A surface rich in carboxylates and amides is awkward to bind, because water already satisfies these groups and a binder must replace the hydrogen bonds it displaces. The site considered here, on a PqqD family protein from Aquirufa, posed that problem: it was largely helical and acidic, with nonpolar side chains lying among the polar ones. Every structure and outcome below was predicted by a computational model, and none was tested at the bench.

The target sequence was: MNYIFNEERVLLTQLGEEGVLYDIQTNEYFTLNETLFIIVDGIKNGLTLTEIGEVLMNQYDIDKELCHQEMTKGIQQLLEKDIISEQKNA

The starting binder, a nanobody of 123 residues, was: QLQLVETGGGLVKPGGSLRLSCVVSGFKLFLYPMAWVRQAPGKELEWVSTIDVYLRRTYYEDSVRGRFTISTDNAKNTLYLQMSSLKPEDTAVYYCARGNVRSRYSLEGLDPWGQGTQVTVSS

Predicted complex (target, then binder):
Amino acid sequence: MNYIFNEERVLLTQLGEEGVLYDIQTNEYFTLNETLFIIVDGIKNGLTLTEIGEVLMNQYDIDKELCHQEMTKGIQQLLEKDIISEQKNA
Amino acid sequence: QLQLVETGGGLVKPGGSLRLSCVVSGFKLFLYPMAWVRQAPGKELEWVSTIDVYLRRTYYEDSVRGRFTISTDNAKNTLYLQMSSLKPEDTAVYYCARGNVRSRYSLEGLDPWGQGTQVTVSS
């Protein structure tokens, strides 16, 4: 499953280890914790979900199952806010 | 097959500089913390420096802080250690190794390792 960052709609800015998104359409800001920032930034830069998971497991002392749970929750939040979109024709 | 190959060692006078390189194949180095470790003759392995490219963090053992700089060229999948103001006590075989979250200040979790390059600092 491939995802794309909706760069026409949102601007991503890194603040230290975290990030901030600005939604151009709603004029809203929201903060990304370090985990969500890694997910969004990875998608924006074309990393696979497997590669993003490797980054998360190498930065935190978590196993593969917890990593999968956190990524699933993060992806769902990002989809609900239209920060990323599914790309079904890869 | 994962492979790390160090180069750039040699003989240098005190106060001199060297740049070590570690060419990585079999994985993308920016996905992992990467470390330099050294072993002086007759001594135990000593962690030197770690870089976490994705989080943009670098870590140094106290005796090399300010003299050594760890860096990467992600396009060439290569890790570097720029060594300056070299001292006789820096004489060692230098290894690069792939790390994890526990490897930022220690030898824990380092796998795989390169075969090492000799650095000799002598007047």

Residues are numbered sequentially along each chain, not by an antibody scheme. All swaps were in the binder's three recognition loops, CDR1 to CDR3, and each mutant was made from the best design so far.

The first mutant carried Tyr32Thr, exchanging an aromatic ring in CDR1 for a short, branched alcohol. The starting design had no reliable placement on the target, so Tyr32 had no assignable partners. Set against the start, the mutant was predicted to be a weaker binder and was dropped. Its placement was also uncertain, leaving no structural explanation.

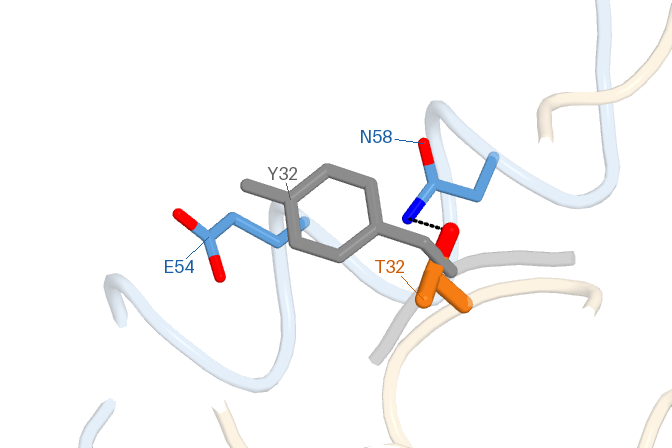
Tyr32Thr is shown near target Glu54 and Asn58, with the old side chain in gray, the new one in orange and the target's residues in blue. Each close-up shows one of several predicted models, with close polar atoms joined by dashes; the text counts only contacts that most of the models share.

Tyr54Leu replaced a CDR2 tyrosine, whose partners were likewise unresolved, with an aliphatic side chain. Predicted affinity stood below that of the start. This mutant could not be placed with confidence either, so the result only suggested that the ring or its hydroxyl was useful.

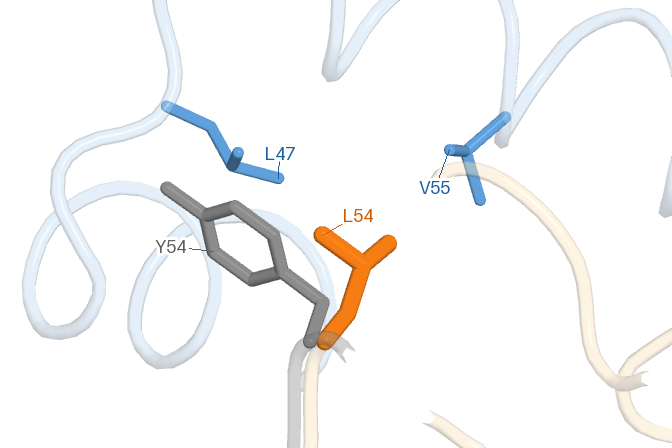
Tyr54Leu is shown with target Leu47 and Val55, the old binder laid onto the new pose.

Lys28Leu and Tyr105Arg together removed a positive charge from CDR1 and added one to CDR3, at positions with no established contacts. The pair was likely a setback, and the start remained the best design so far. No dependable pose emerged, and neither swap could be blamed individually.

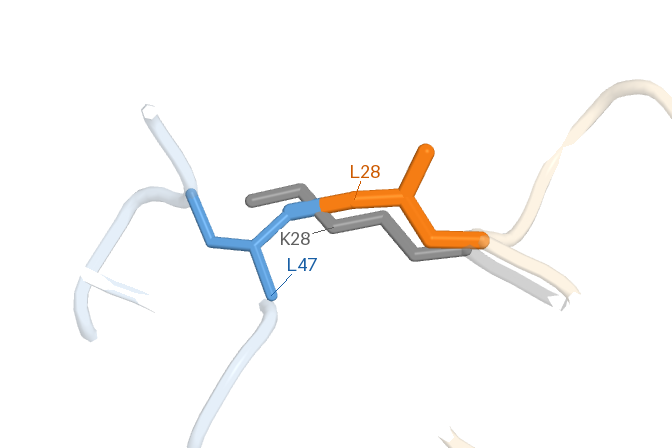
Lys28Leu is shown with target Leu47, the old binder laid onto the new pose.

Val101Tyr put a large aromatic residue in place of a small CDR3 valine, again without known partners. With this swap, predicted affinity increased greatly, and the mutant became the best design so far. The complex now had a well-defined pose. Binder Tyr101 made a backbone-to-backbone hydrogen bond with target Asn58, lay against target Gln59, Tyr60 and Asp61, and hydrogen-bonded to that aspartate. A broad ring probably covered this stretch as valine could not, anchoring the loop.

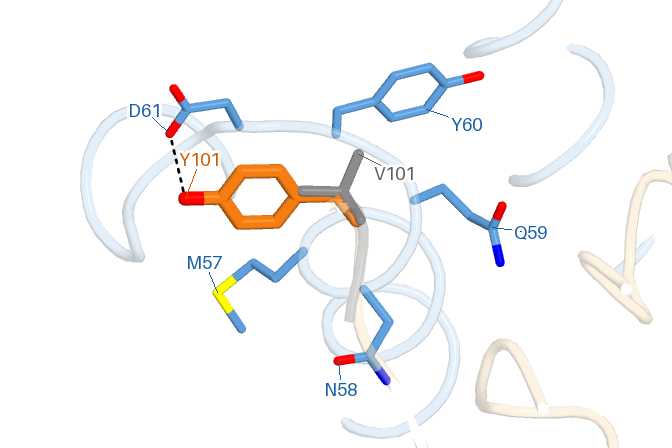
Val101Tyr is shown with the target stretch from Met57 to Asp61.

The next mutant combined Lys28Tyr with Leu55Asn. Binder Lys28 had formed a salt bridge with target Glu51, while Leu55 in CDR2 had rested on target Glu34 and Ile38. Interaction was predicted to be strongly disfavoured, and both swaps were discarded. The pose became uncertain again. Losing a charge pair and making a nonpolar contact polar were both plausible causes, but their shares could not be separated.

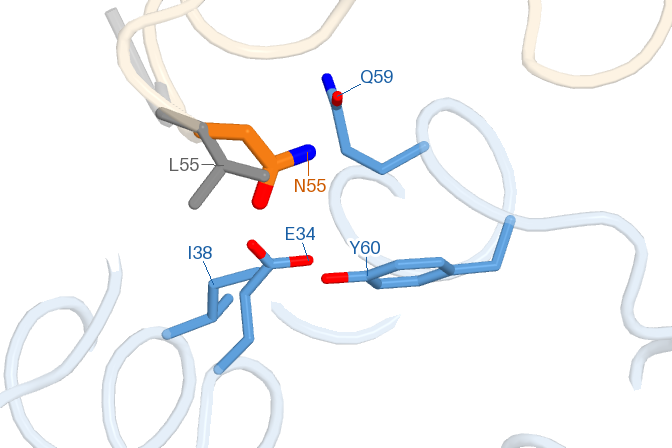
Leu55Asn is shown with target Glu34, Ile38, Gln59 and Tyr60, the mutant laid onto the earlier design's pose.

Phe30Arg and Arg56Gly came together. Binder Phe30 had leaned on target Leu47, and binder Arg56 had hydrogen-bonded to target Gln14. The mutant's computed affinity increased, and both swaps were carried forward. Arg30 only grazed target Asp41 and Asn45, and Gly56 had no lasting partner, so the contacts did not readily explain the gain. Arginine may have suited the acidic surroundings, or glycine may have relaxed CDR2.

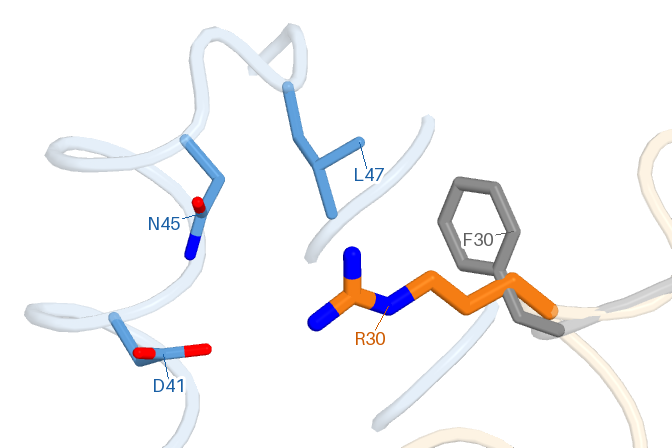
Phe30Arg is shown with target Asp41, Asn45 and Leu47.

Pro33Phe changed a CDR1 proline that had sat against target Asn58. The mutant was predicted to be a stronger binder than the best design so far, and took its place. Phe33 lay against target Gln59, which also gained a hydrogen bond from binder Asp52 and contact with binder Leu55. Meanwhile, binder Asn100 settled against target Asn58. The benefit therefore seemed to extend beyond the new ring to the fit of all three loops.

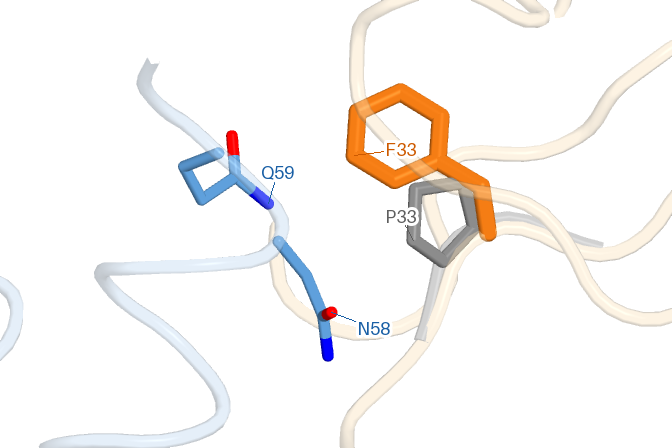
Pro33Phe is shown with target Asn58 and Gln59.

Tyr54Val shortened a side chain that in this pose touched target Ile38, Asp41, Leu47 and Val55, with hydrogen bonds to Asp41 and the backbone of target Gly42. Modelled affinity stood below that of the best design so far, so tyrosine stayed. Val54 reached only target Ile38 and Val55, and binder Leu31 lost its contact with target Glu51 and its backbone hydrogen bond to target Asn58. Together with the earlier leucine, this suggested that an aliphatic group could do only part of the tyrosine's job.

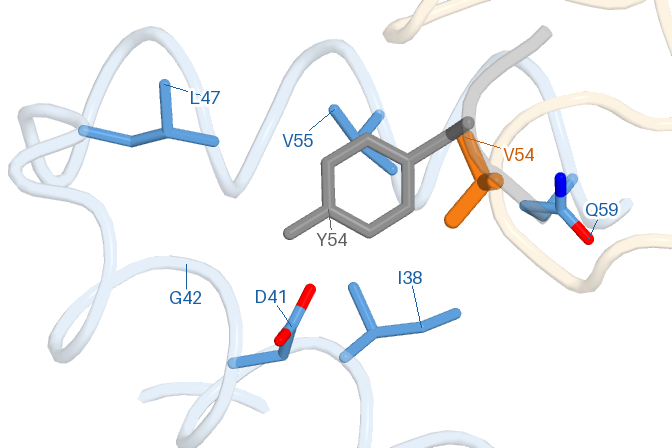
Tyr54Val is shown with target Ile38, Asp41, Gly42, Leu47 and Val55.

Arg104Asn removed a CDR3 charge that had merely brushed target Gln59. It was likely a wash and was not kept. Asn104 made no persistent contact, consistent with a peripheral position where positive charge added little, even against an acidic target.

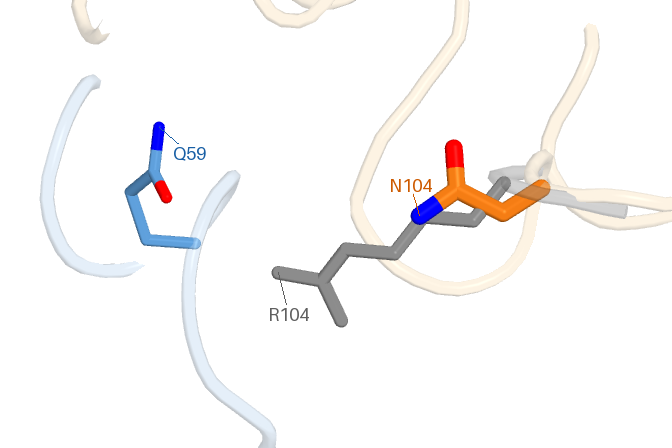
Arg104Asn is shown with target Gln59.

Tyr32His and Tyr54Trp exchanged two rings for different ones. Binder Tyr32 had hydrogen-bonded to target Glu54 and rested on target Asn58, while binder Tyr54 had joined nonpolar packing to hydrogen bonds with target Asp41 and Gly42. With both swaps, affinity was expected to decrease sharply, and the mutant was dropped. His32 hydrogen-bonded to both of its predecessor's partners. Trp54 touched target Asp41, Gly42, Leu47 and Val55 but made neither hydrogen bond, and binder Leu55 left target Glu34. Covering polar groups without satisfying them may have been costly, although the histidine could also have contributed.

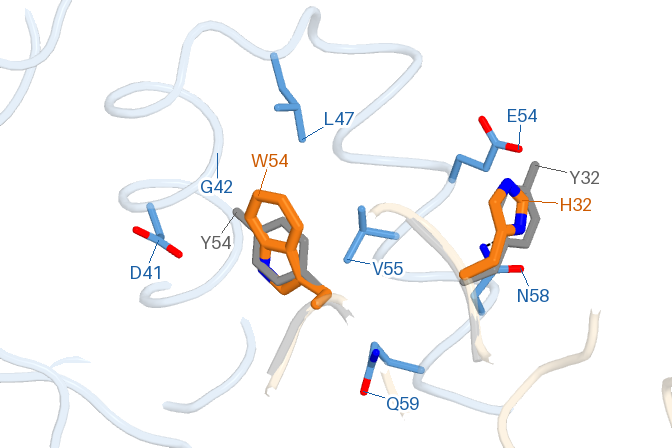
Tyr54Trp and Tyr32His are shown with target Asp41, Gly42, Leu47, Glu54, Val55 and Asn58.

Tyr32Phe and Asn100Ser altered two binder residues that lay against target Asn58, the tyrosine also bonding to target Glu54. Interaction was predicted to be disfavoured, and neither swap was retained. Both new residues still touched Asn58, and binder Arg102 gained a salt bridge with target Asp61, but Phe32 met target Glu54 without a hydrogen bond. The missing hydroxyl was a reasonable suspect, though it was not tested apart from the serine.

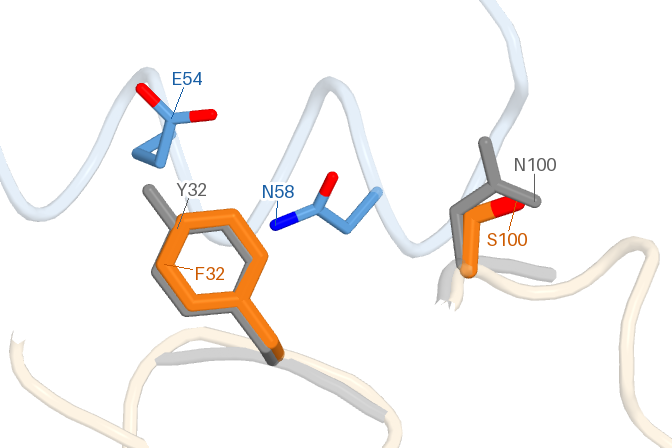
Tyr32Phe and Asn100Ser are shown with target Glu54 and Asn58.

Phe33His was paired with Tyr101Phe. Binder Phe33 had contacted target Gln59, and Tyr101 had spanned target Asn58 to Asp61, hydrogen-bonding at both ends. Predicted affinity was maintained, and the best design so far was unchanged. His33 kept the Gln59 contact and added hydrogen bonding to target Asn58. Phe101 kept the backbone bond and most of the packing but lost the bond to target Asp61, which paired with binder Arg102. A backbone hydrogen bond to target Asn58 also appeared at binder Gly99 as the one from binder Leu31 disappeared. The hydroxyl of Tyr101 looked dispensable, unless these gains masked its loss.

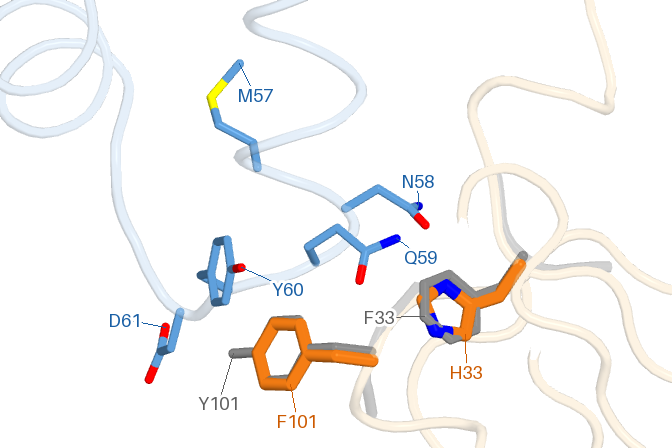
Tyr101Phe and Phe33His are shown with target Met57 through Asp61.

Asp52Asn and Tyr101Pro changed the aspartate bonded to target Gln59 and the ring lying along target Asn58 to Asp61. Set against the best design so far, this mutant was a far weaker binder in the prediction and was discarded. Asn52 preserved its hydrogen bond, whereas Pro101 touched only target Asn58 and Gln59 and made none. Binder Leu55 traded target Gln59 for Glu17, and binder Asn100 left target Asn58, although binder Arg102 bridged to target Asp61. Proline has neither a backbone NH nor an aromatic ring, making it the likelier culprit, but the two swaps were not separated.

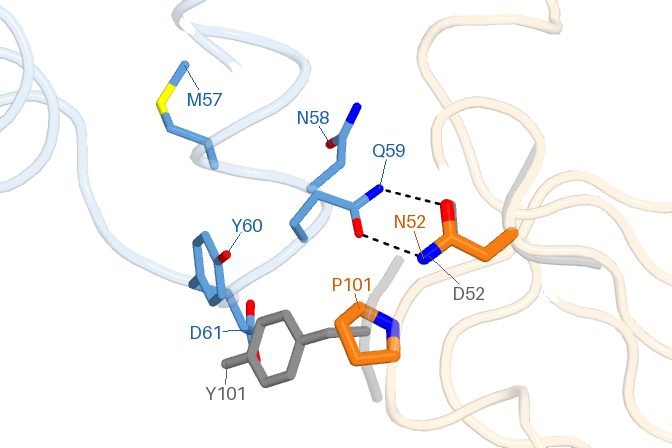
Tyr101Pro and Asp52Asn are shown with target Met57 through Asp61.

Tyr101His, made alone, put a smaller ring in place of the tyrosine covering target Asn58 to Asp61. Computed affinity stood level with that of the best design so far, and tyrosine was retained. His101 touched the same stretch, kept the backbone bond to Asn58, and hydrogen-bonded to the backbone of target Tyr60 instead of to Asp61. A flat ring and an available backbone apparently mattered more than the ring's exact identity.

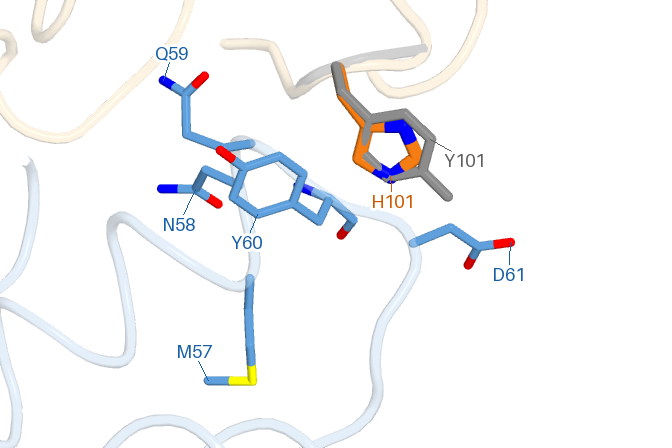
Tyr101His is shown with target Met57 through Asp61.

Phe33Tyr added a hydroxyl to the ring resting on target Gln59. The swap was likely neutral and was not adopted. Tyr33 kept that packing and added a hydrogen bond to the same glutamine. A new bond often only repays the cost of removing water from its partners, which may have happened here.

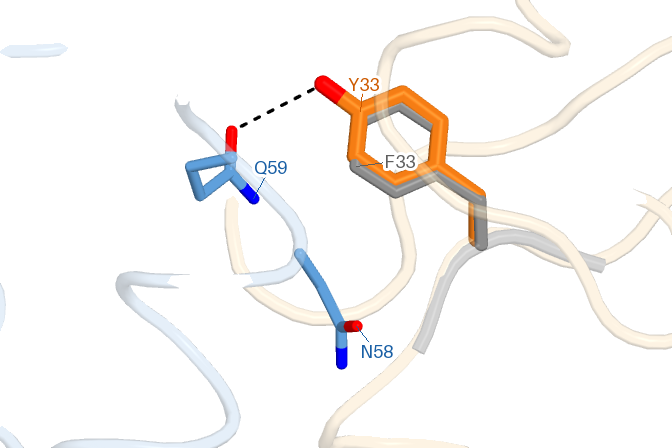
Phe33Tyr is shown with target Asn58 and Gln59.

Leu31Val trimmed a CDR1 residue that nestled against target Leu47, Glu51 and Val55 and made a backbone hydrogen bond to target Asn58. Affinity was expected to decrease, so leucine stayed. Val31 held the hydrogen bond and touched target Glu54 and Val55, but no longer Leu47 or Glu51. It was probably too short to fill the same space.

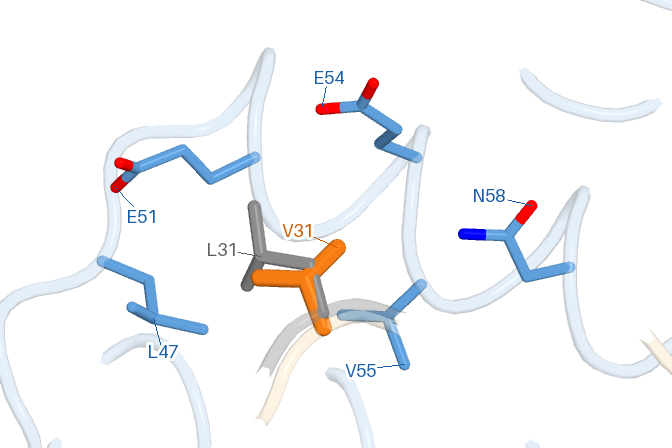
Leu31Val is shown with target Leu47, Glu51, Glu54, Val55 and Asn58.

Arg57Glu reversed the charge of a CDR2 residue that formed a salt bridge with target Glu34. Interaction was predicted to be essentially unaffected, and the swap was not carried forward. Glu57 found no stable partner, and binder Leu55 shifted from target Glu34 to Glu17. The bridge seemed to be worth little, as is common for charge pairs open to water.

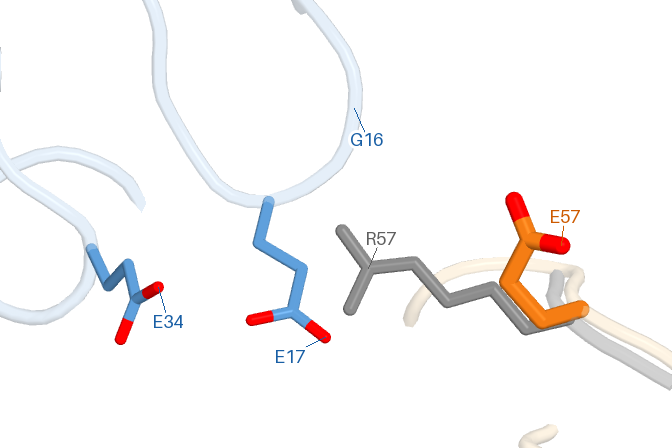
Arg57Glu is shown with target Gly16, Glu17 and Glu34.

Arg57Asp replaced the same arginine, paired with target Glu34, with a shorter acid. Modelled affinity was maintained, and arginine again stayed. Asp57 sat near the like charge of target Glu17, and binder Leu55 made the same shift as before. Tolerance of both acids suggested that charge mattered little at this position.

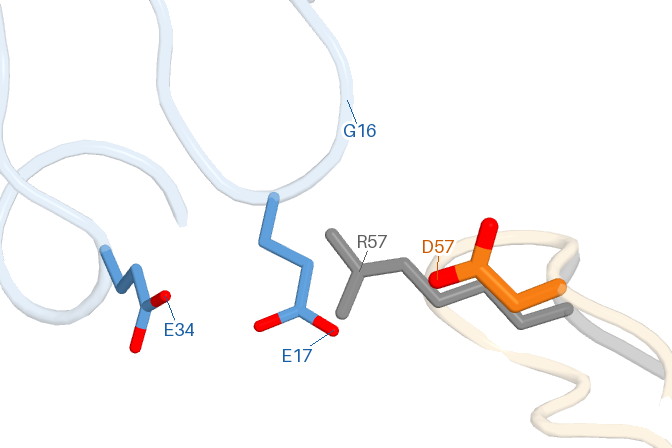
Arg57Asp is shown with target Gly16, Glu17 and Glu34.

Leu31Tyr enlarged the side chain lying among target Leu47, Glu51 and Val55. Against the best design so far, the mutant was predicted to be a much weaker binder and was dropped. Tyr31 still touched Leu47 and Val55 but lost Glu51 and the backbone bond to target Asn58. Binder Lys28 also lost its bridge to target Glu51, binder Tyr54 left target Leu47, and binder Leu55 left target Glu34. The ring probably crowded its neighbours out of place, which, alongside the valine result, pointed to a space sized for leucine.

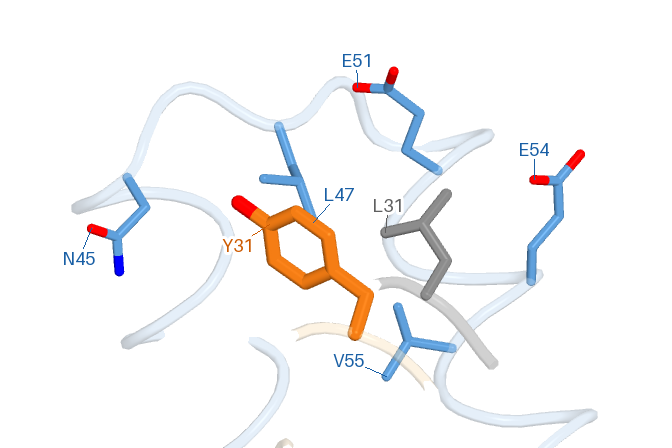
Leu31Tyr is shown with target Asn45, Leu47, Glu51, Glu54 and Val55.

The best design overall carried Phe30Arg, Pro33Phe, Arg56Gly and Val101Tyr. It had a confidently modelled interface and was predicted to bind far better than the start.

Its sequence was: QLQLVETGGGLVKPGGSLRLSCVVSGFKLRLYFMAWVRQAPGKELEWVSTIDVYLGRTYYEDSVRGRFTISTDNAKNTLYLQMSSLKPEDTAVYYCARGNYRSRYSLEGLDPWGQGTQVTVSS

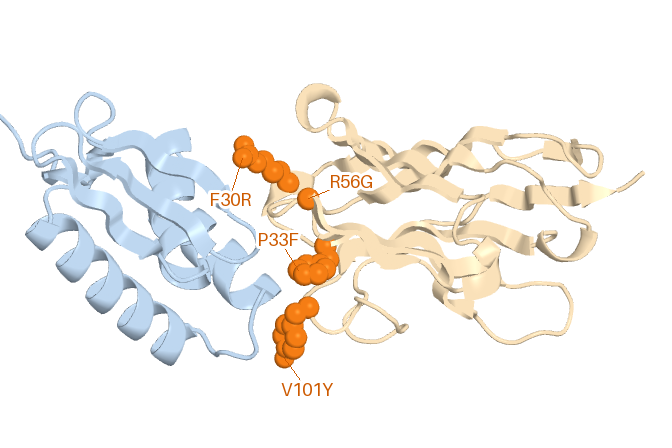
The whole final complex is shown with the target in pale blue, the binder in pale orange and the side chains that differ from the start as orange spheres.

Taken together, the predictions favoured a binder that held two neighbouring patches. Along target Asn58 to Asp61, they favoured an aromatic residue at binder position 101 with its backbone free to hydrogen-bond: tyrosine or histidine served, as did phenylalanine in a double mutant. Phenylalanine or tyrosine at binder position 33 covered target Gln59. Around target Leu47 and Val55, they favoured leucine at binder position 31 and tyrosine at 54, the latter also satisfying target Asp41 and the Gly42 backbone. Binder Tyr32 was worth preserving, as were Lys28 and Leu55 on the weaker evidence of paired swaps. Binder Arg30 and Gly56 were supported only as a pair, while positions 57 and 104 tolerated changes of charge.

The predictions argued against valine and probably proline at binder position 101, a shorter or much bulkier residue at 31, and replacements for the tyrosines at 32 and 54. Despite the site's acidity, they most clearly favoured side chains of a fitting size that packed closely and kept the nearby polar groups hydrogen-bonded.